# Substitutions in a minibinder against a SpoU-type methyltransferase

A tyrosine stands among small and hydrophobic side chains on one helix of the target, a SpoU-type tRNA/rRNA methyltransferase domain-containing protein from Candidatus Dojkabacteria. Every structure and binding outcome here is computed, not measured.

Target sequence: MKQLRGTELKRFNKQNSKHNFDILLILENIQYASNVAGIFRTADACGVQEIYLAGSSHTPPFGAKLQKASRSKEKRIPWKYFPNIDKAVKQARHKGYEVVGLELTDESQDIDEFISKNRNYKLAIIVGNEAQGLTNNALNNLDSAIYIPMFGKGASLNVGVSTAVLLYKLILK

Starting binder, 67 residues: QNFTEIQQKVIAIALGLLMEQGYKVDSPKMKVDLSELVKKDEDGDYIFREGMENLGKEALDVILSQN

In silico complex, binder last:
């Protein structure tokens, strides 16, 4: 029995993943490099197409400890930097993505409700600053907003956790 | 239930991150400490403890459905 690695692993994961979404992640103003590195690792494992880093988001390369955590030598996911969210969203729309924010708003939907209503699509999902969430500019760019209901910890999750749970919901039935 | 390697990885990551934030499963359906389900390997990756994949998914579903 042989462990799958690198390109073989990516090809195998694509064949055995039954999710219907083409996912682009947009990170707006993610302050901590550890959160960005963790999101890269999660996104690569889940077959996310690309990551956009916008505004003040920390960009690769990471410091030595975080490079080990992100596994940049073992797995790479394409990424691009944009100086602001407007430019990132414009590019995502140009590529045919519907723009969705992961944020609790007065118009946001429960993630399970969103999934049940949607067909196979290309989704560009914006996640925001660890403390402040999405800017008003980002909110004004959304086609829709979704949130993840949580027990016992108030209204918010760490952005890395939120991203992981989101991807869990999108790739599992 | 059989999980793909991707599904196992995503569930283990989610549980590990929730564990770091102090979440526990303590409900009528299930009571478990997340440290019993996942651990970090030598490289710092969250992985399931042996045999915990099904219980881990159930625990994650319980956490996410209790609100």
């Amino acid at each position: 029995m042989k462990q799958l690695r690198g390109t073989e692993l990516k090809r195998f994961n694509k064949q055995n993943s039954k999710h219907n979404f083409d996912i682009l992640l947009i990170l707006e103003n993610i302050q901590y490099a550890s959160n960005v590195a963790g999101i890269f690792r999660t996104a690569d494992a889940c077959g996310v197409q690309e990551i956009y880093l916008a505004g003040s988001s920390h960009t690769p390369p990471f410091g030595a400890k975080l490079q080990k955590a992100s596994r940049s030598k073992e797995k790479r996911i394409p990424w691009k930097y944009f100086p602001n969210i407007d430019k990132a969203v414009k590019q995502a729309r140009h590529k045919g993505y519907e723009v969705v924010g992961l944020e609790l708003t007065d118009e946001s939907q429960d993630i399970d409700e969103f999934i049940s209503k949607n067909r196979n699509y290309k989704l560009a999902i914006i996640v925001g600053n660890e403390a402040q969430g999405l800017t008003n500019n980002a909110l004004n760019n959304l086609d829709s907003a979704i949130y993840i209901p949580m027990f016992g910890k108030g209204a918010s999750l760490n952005v890395g956790v939120s991203t992981a749970v989101l991807l869990y919901k999108l790739i599992l039935k | 239930q059989n999980f793909t390697e991707i599904q196992q990885k995503v569930i283990a990551i989610a549980l590990g991150l929730l564990m770091e934030q102090g979440y526990k499963v303590d409900s009528p359906k299930m009571k478990v400490d997340l440290s019993e389900l996942v651990k970090k390997d030598e490289d710092g990756d969250y992985i399931f403890r042996e045999g915990m994949e099904n219980l881990g998914k159930e625990a994650l579903d319980v956490i996410l459905s209790q609100n």

Substitutions are always in the binder, and target residues are identified as such. Each variant is built on the running best and compared with it.

## 1. Position 18

Glutamate goes in place of Leu18 in the first helix, whose contacts are unknown because the starting design cannot be placed reliably. Here the substitution lowers predicted binding. The variant cannot be placed either, so no contact explains the drop.

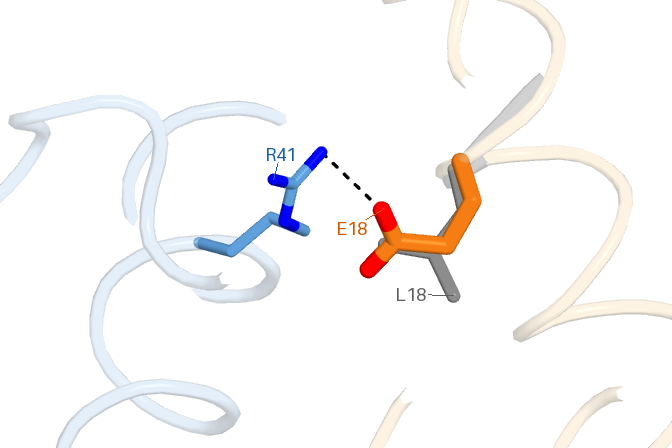
Glutamate in place of Leu18 near target Arg41, with the old binder laid onto the new pose (old side chain gray, new one orange, target residues blue). Dashes in these pictures mark polar contacts in a single prediction; the description keeps to bonds found in a majority of the models.

## 2. Position 14

Threonine goes in place of Ala14, also in the first helix and without known contacts. It is expected to improve binding greatly, and becomes part of the running best.

The binder now has a defined pose. Thr14 hydrogen-bonds to the backbone of target Ala164 and rests against that residue and Val165. A small side chain offering both a hydroxyl and a methyl group probably suits this shallow helical surface.

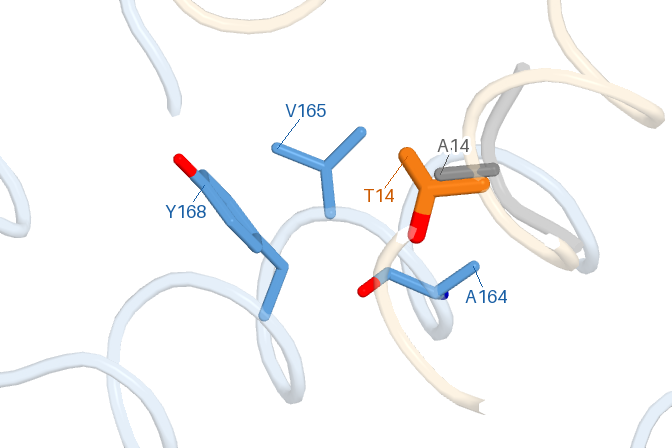
Threonine in place of Ala14, with target Ala164, Val165 and Tyr168.

## 3. Positions 5 and 45

This variant has valine in place of Glu5, which grazes target Asn13, and proline in place of Asp45, a strand residue salt-bridged to target Lys73. Its affinity is estimated to be far lower than that of the running best.

Neither new residue holds a contact. Proline removes the charge and may distort the strand, though its effect cannot be separated from the valine's.

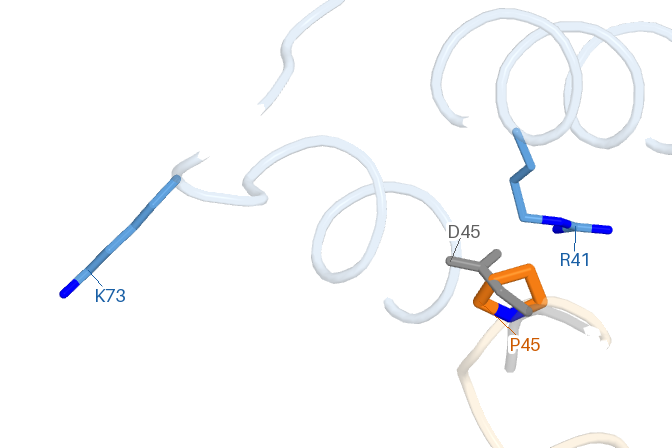
Proline in place of Asp45, with target Arg41 and Lys73.

## 4. Position 61

Asp61, in the second helix, hydrogen-bonds to the target's Tyr168. Given phenylalanine in its place, the binder will likely bind far worse. The pose becomes uncertain, plausibly because the bulky ring cannot replace that hydrogen bond.

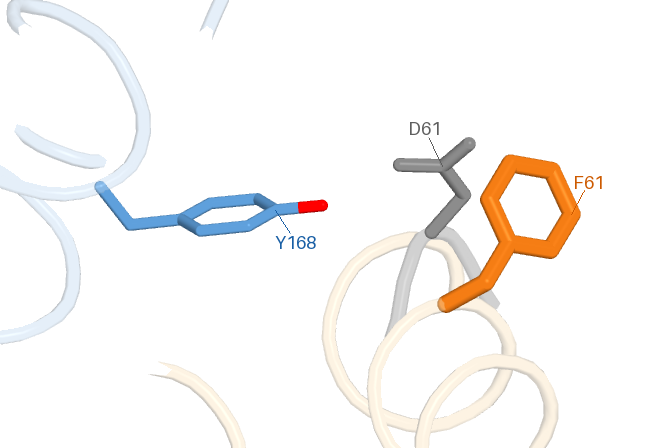
Phenylalanine in place of Asp61, with target Tyr168.

## 5. Positions 9, 20 and 46

Arginine goes in place of Lys9, aspartate in place of Glu20 and phenylalanine in place of Tyr46. Only Lys9 has a steady contact, with target Ala45. Here the substitutions raise predicted binding, and all three carry forward.

Arg9 still leans on target Ala45, while the other two stay clear of the target. The contacts do not explain the gain.

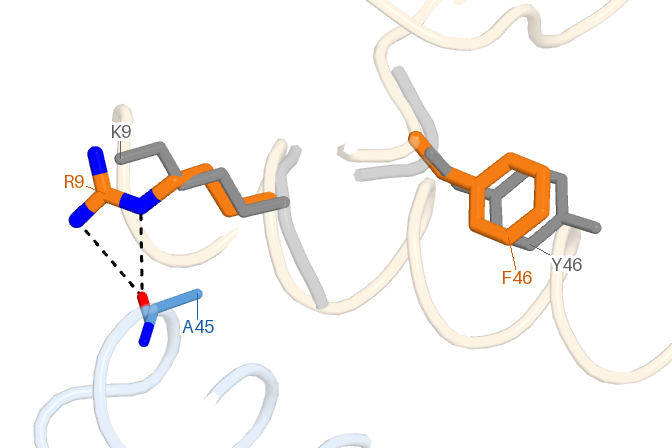
Arginine in place of Lys9 and phenylalanine in place of Tyr46, with target Ala45.

## 6. Positions 7, 23 and 67

This variant has lysine in place of Gln7, leucine in place of Tyr23 and methionine in place of Asn67. On the target, Gln7 touches Leu172, Tyr23 lies against Met150 and Phe151, and Asn67 brushes Phe151. The set is expected to weaken binding greatly.

Lys7 keeps its contact, Leu23 only grazes target Leu157, and Met67 meets target Met150 and Leu157 with a backbone hydrogen bond to Phe151. The pose shifts: binder Gln21 gains contacts, while Ile6 leaves target Cys46 and Ile171, and Val10 leaves target Leu167. The new loop contacts apparently cannot repay these losses.

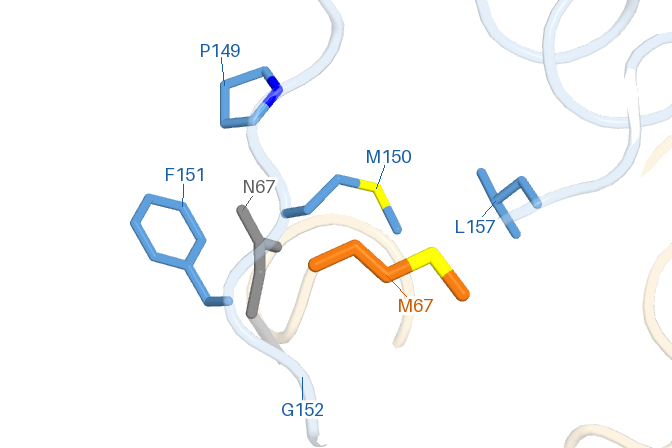
Methionine in place of Asn67, with target Pro149 to Gly152 and Leu157, and the old binder laid onto the new pose.

## 7. Position 18

Phenylalanine goes in place of Leu18, which now touches target Val161. The variant's affinity is estimated to be higher than that of the running best, which it replaces.

The ring reaches target Met150, Leu157, Val161 and Val165, probably filling a hydrophobic space that leucine leaves open. Binder Gln66 gains contact with target Phe151, while binder Leu64 loses target Met150.

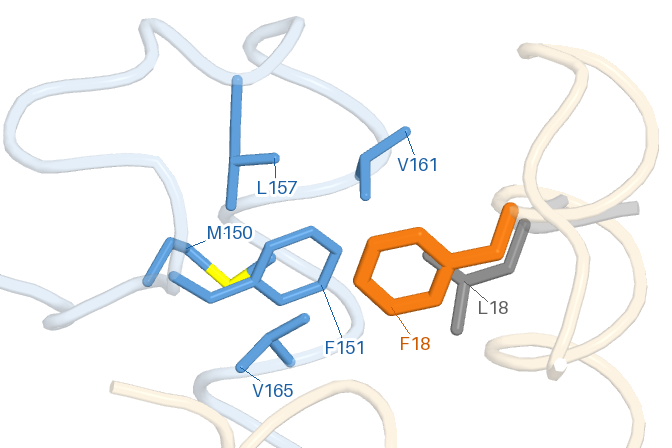
Phenylalanine in place of Leu18, with target Met150, Phe151, Leu157, Val161 and Val165.

## 8. Positions 8, 9 and 14

Leucine goes in place of Gln8, alanine in place of Arg9 and isoleucine in place of Thr14. Gln8 has no steady contact, while Arg9 and Thr14 now hydrogen-bond to the target backbone at Ala45 and Ala164. With these substitutions, the binder will likely bind far worse.

Ile14 touches target Ala164, Val165 and Tyr168, but Leu8 and Ala9 hold nothing, and binder Val10, Ile11 and Asp43 each lose a contact. Losing both hydrogen bonds is a plausible cause.

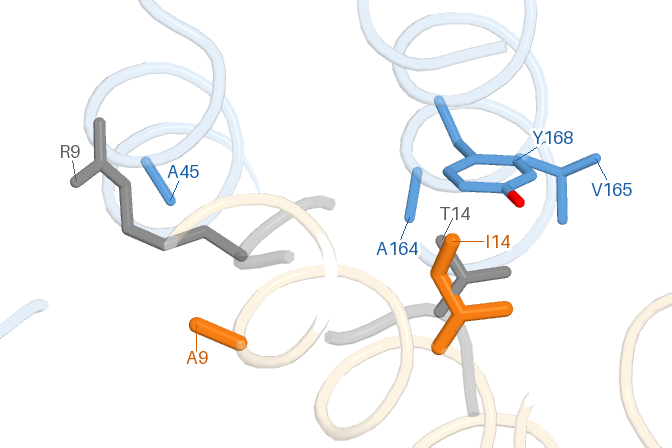
Isoleucine in place of Thr14 and alanine in place of Arg9, with target Ala45, Ala164, Val165 and Tyr168.

## 9. Position 14

Tryptophan goes in place of Thr14, which nestles against target Ala164 and Val165. Here the substitution sharply lowers predicted binding. No reliable pose remains, suggesting that the indole is too large for a spot so near the target backbone.

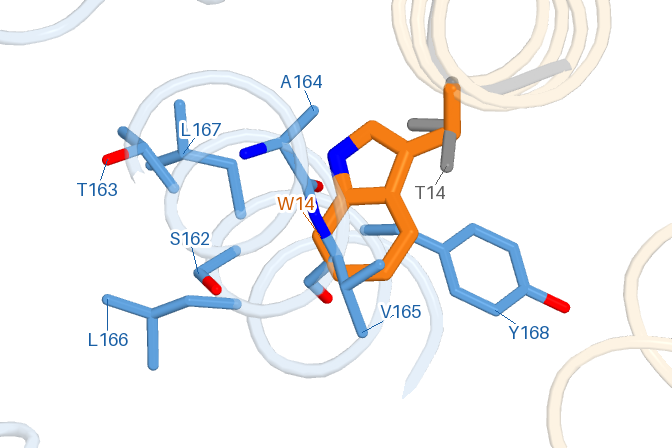
Tryptophan in place of Thr14, with target Ser162 to Tyr168, and the variant laid onto the earlier pose.

## 10. Position 6

Lysine goes in place of Ile6, a first-helix residue lying against target Cys46 and Ile171. It is expected to weaken binding.

Lys6 reaches the same residues, while binder Gln66 loses target Phe151. A flexible, charged chain probably covers this nonpolar patch less well than isoleucine.

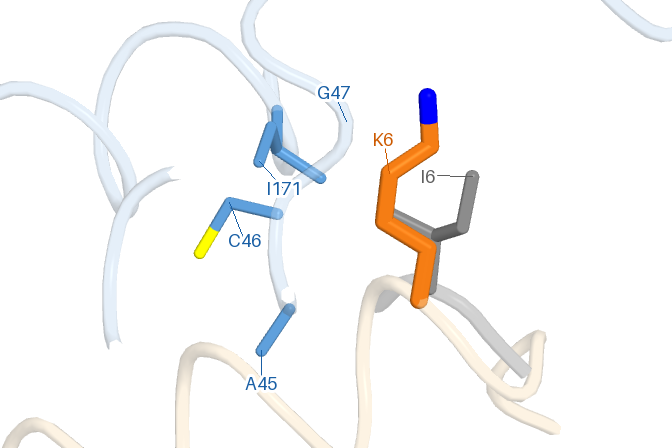
Lysine in place of Ile6, with target Ala45, Cys46, Gly47 and Ile171.

## 11. Positions 9 and 60

This variant has lysine in place of Arg9, the partner of target Ala45, and arginine in place of Leu60, which rests on target Tyr168. Its affinity is estimated to be far lower than that of the running best.

The binder can no longer be placed with confidence. Earlier designs dock with Lys9, so the charge at position 60 is the likelier cause, though it is not tested alone.

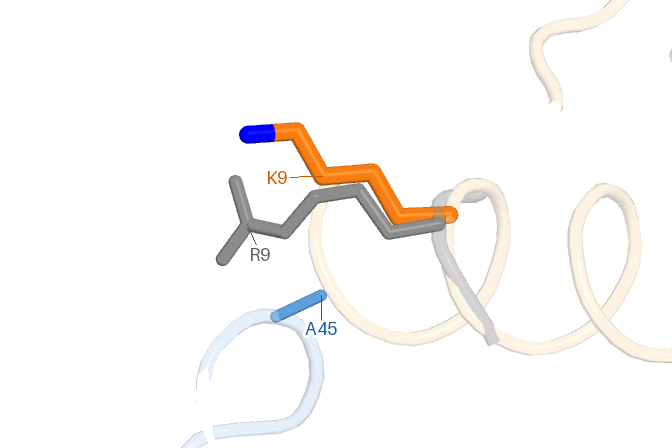
Lysine in place of Arg9, with target Ala45, and the variant laid onto the earlier pose.

## 12. Positions 21 and 45

Gln21 touches target Val161, and Asp45 now forms a salt bridge with target Arg41. Given valine in place of Gln21 and glutamate in place of Asp45, the binder will likely bind far worse.

Glu45 keeps the bridge, but Val21 loses its partner, and binder Phe3, Arg9 and Val10 each drop a contact. Either change in length could unseat the first helix.

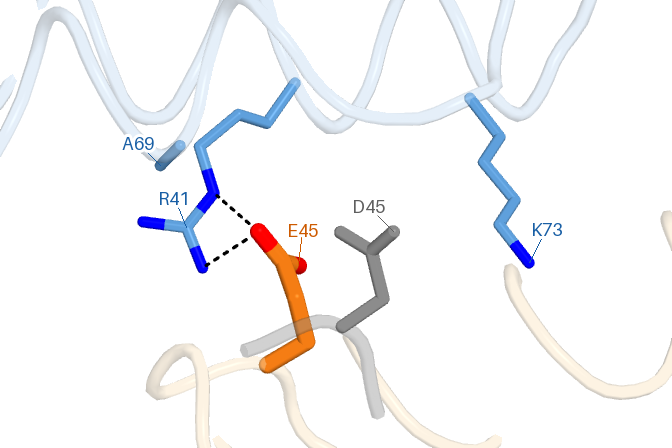
Glutamate in place of Asp45, with target Arg41, Ala69 and Lys73.

## 13. Positions 9 and 66

Glutamate goes in place of Arg9, at target Ala45, and aspartate in place of Gln66, at target Phe151. Here the pair sharply lowers predicted binding.

Glu9 stays against target Ala45 and gains a salt bridge with Arg41, while Asp66 only skims target Met150. The pose shifts, and Thr14 loses its hydrogen bond, which may outweigh the new bridge.

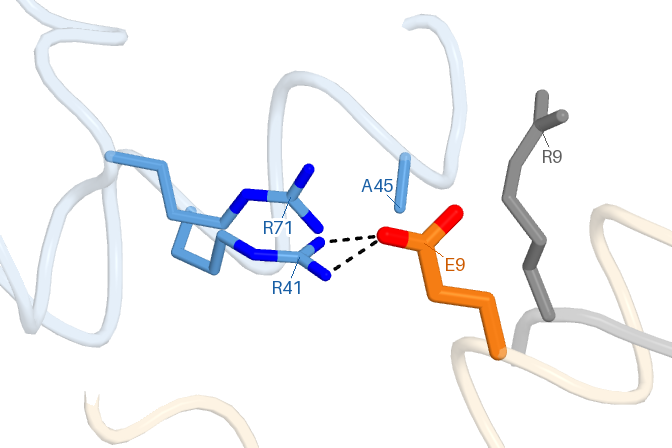
Glutamate in place of Arg9, with target Arg41, Ala45 and Arg71.

## 14. Position 13

Leucine goes in place of Ile13, a first-helix residue touching target Thr42. It is expected to weaken binding greatly.

Leu13 keeps that contact, but binder Thr14 and Asp43 lose their hydrogen bonds to target Ala164 and Arg41. Moving the side chain's branch point may be enough to disturb a close fit.

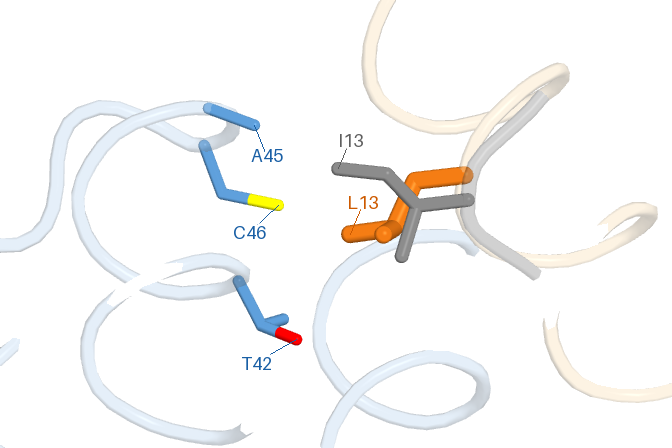
Leucine in place of Ile13, with target Thr42, Ala45 and Cys46.

## 15. Position 17

Phenylalanine goes in place of Leu17, one helical turn further along and against target Val161. The variant's affinity is estimated to be far lower than that of the running best.

Phe17 touches target Gly160 and Ala164 as well as Val161. These added contacts do not explain the drop, although the ring may crowd the target helix.

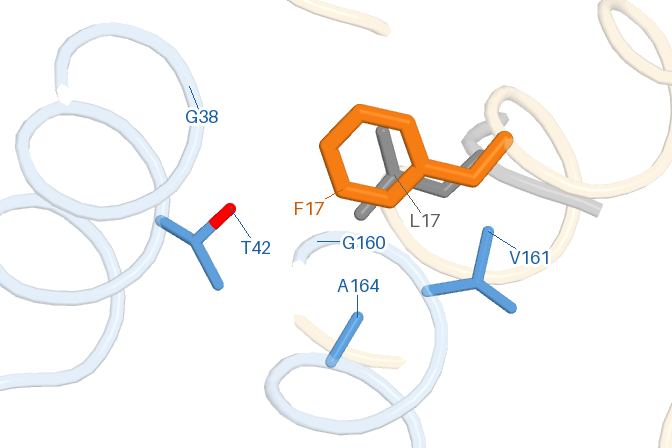
Phenylalanine in place of Leu17, with target Gly38, Thr42, Gly160, Val161 and Ala164.

## 16. Position 61

If the binder is given lysine in place of Asp61, the hydrogen-bond partner of target Tyr168, it will likely bind far worse. Lys61 hardly reaches the tyrosine, and binder Phe3, Arg9 and Val10 each lose a contact. As with phenylalanine, the missing acceptor is a plausible reason.

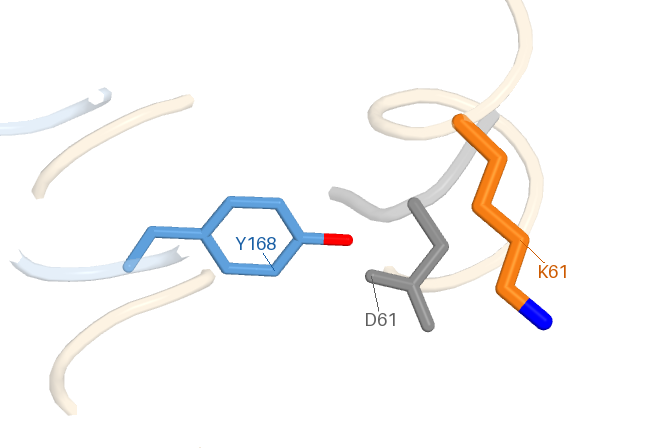
Lysine in place of Asp61, with target Tyr168.

## 17. Positions 8 and 48

Lysine goes in place of Gln8 in the first helix, and leucine in place of Phe48 in a strand. Neither old residue steadily touches the target. Here the pair raises predicted binding, and both carry forward.

The new residues also stay clear. Binder Ile11 loses target Leu172 and binder Lys57 loses target Tyr168, so the contacts leave the gain unexplained.

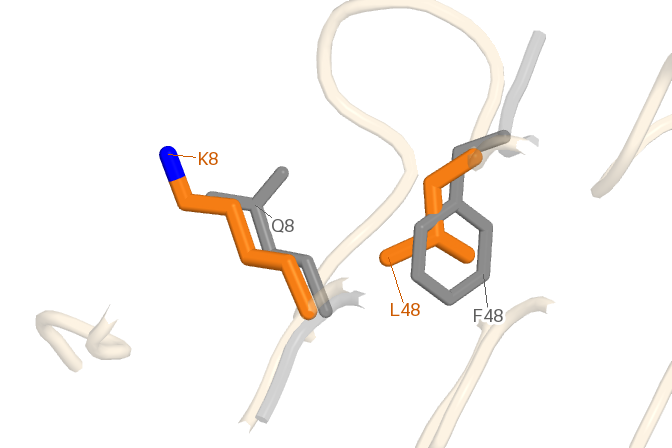
Lysine in place of Gln8 and leucine in place of Phe48, with no target residue close enough to draw.

## 18. Position 43

Tyrosine goes in place of Asp43, a loop residue with a backbone hydrogen bond to target Arg41 and a salt bridge to target Arg71. It is expected to leave binding about as is, and the running best stays.

Tyr43 only brushes both arginines, suggesting that the aspartate's interactions contribute little overall.

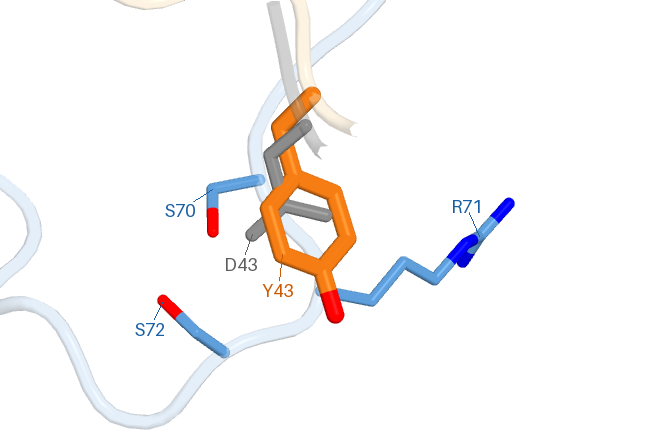
Tyrosine in place of Asp43, with target Ser70, Arg71 and Ser72.

## 19. Positions 3 and 61

This variant has threonine in place of Phe3, a loop residue against target Leu172, and alanine in place of Asp61, the partner of target Tyr168. Its affinity is estimated to be far lower than that of the running best.

Neither new residue holds the target. Binder Ile11 regains target Leu172, but binder Arg9 and Val10 lose contacts. The result fits the other variants at position 61, though losing Phe3 may also matter.

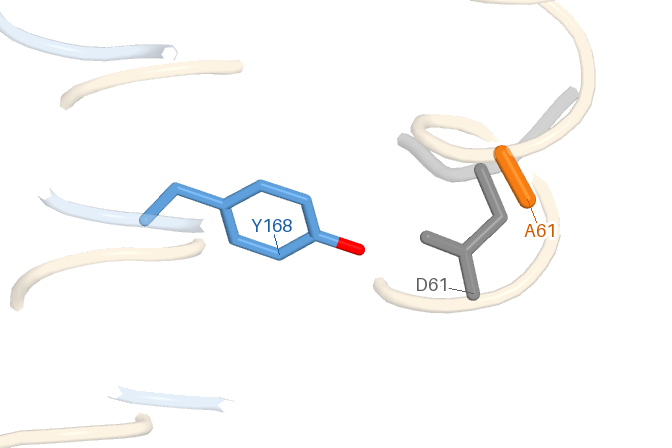
Alanine in place of Asp61, with target Tyr168.

## What the target wants from a binder

The best design overall is variant 17, which adds Lys8, Arg9, Thr14, Phe18, Asp20, Phe46 and Leu48 to the start. It has a confidently modelled interface and far better predicted binding.

Final binder: QNFTEIQKRVIAITLGLFMDQGYKVDSPKMKVDLSELVKKDEDGDFILREGMENLGKEALDVILSQN

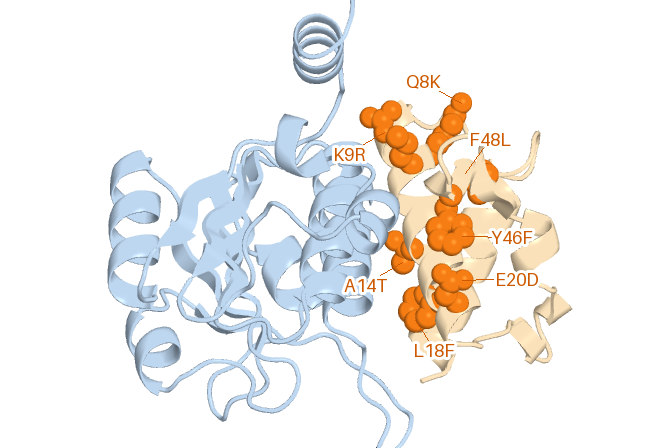
The final complex, with the target pale blue, the binder pale orange and side chains that differ from the start as orange spheres.

The predictions favor a closely fitted, mostly nonpolar first helix. Binder Ile6 and Val10 cover target Cys46 and Ile171, Ile13 meets target Thr42, and Leu17 and Phe18 meet target Val161, with Phe18 also on Val165. Small, hydroxyl-bearing Thr14 bonds to the backbone of target Ala164 and gives the clearest single gain.

Around target Tyr168, they favor hydrophobic binder side chains at 10, 11, 60 and 64, with aspartate at 61 for the hydrogen bond. Binder Arg9 at target Ala45 and Asp45 at target Arg41 appear worth keeping, though neither is tested alone, while position 43 tolerates tyrosine.

They disfavor bulky rings at 14 and 17, lysine at 6, leucine at 13 and replacement of Asp61. Extra contacts are no guide on their own: phenylalanine adds them at both 17 and 18, yet improves predicted binding only at 18.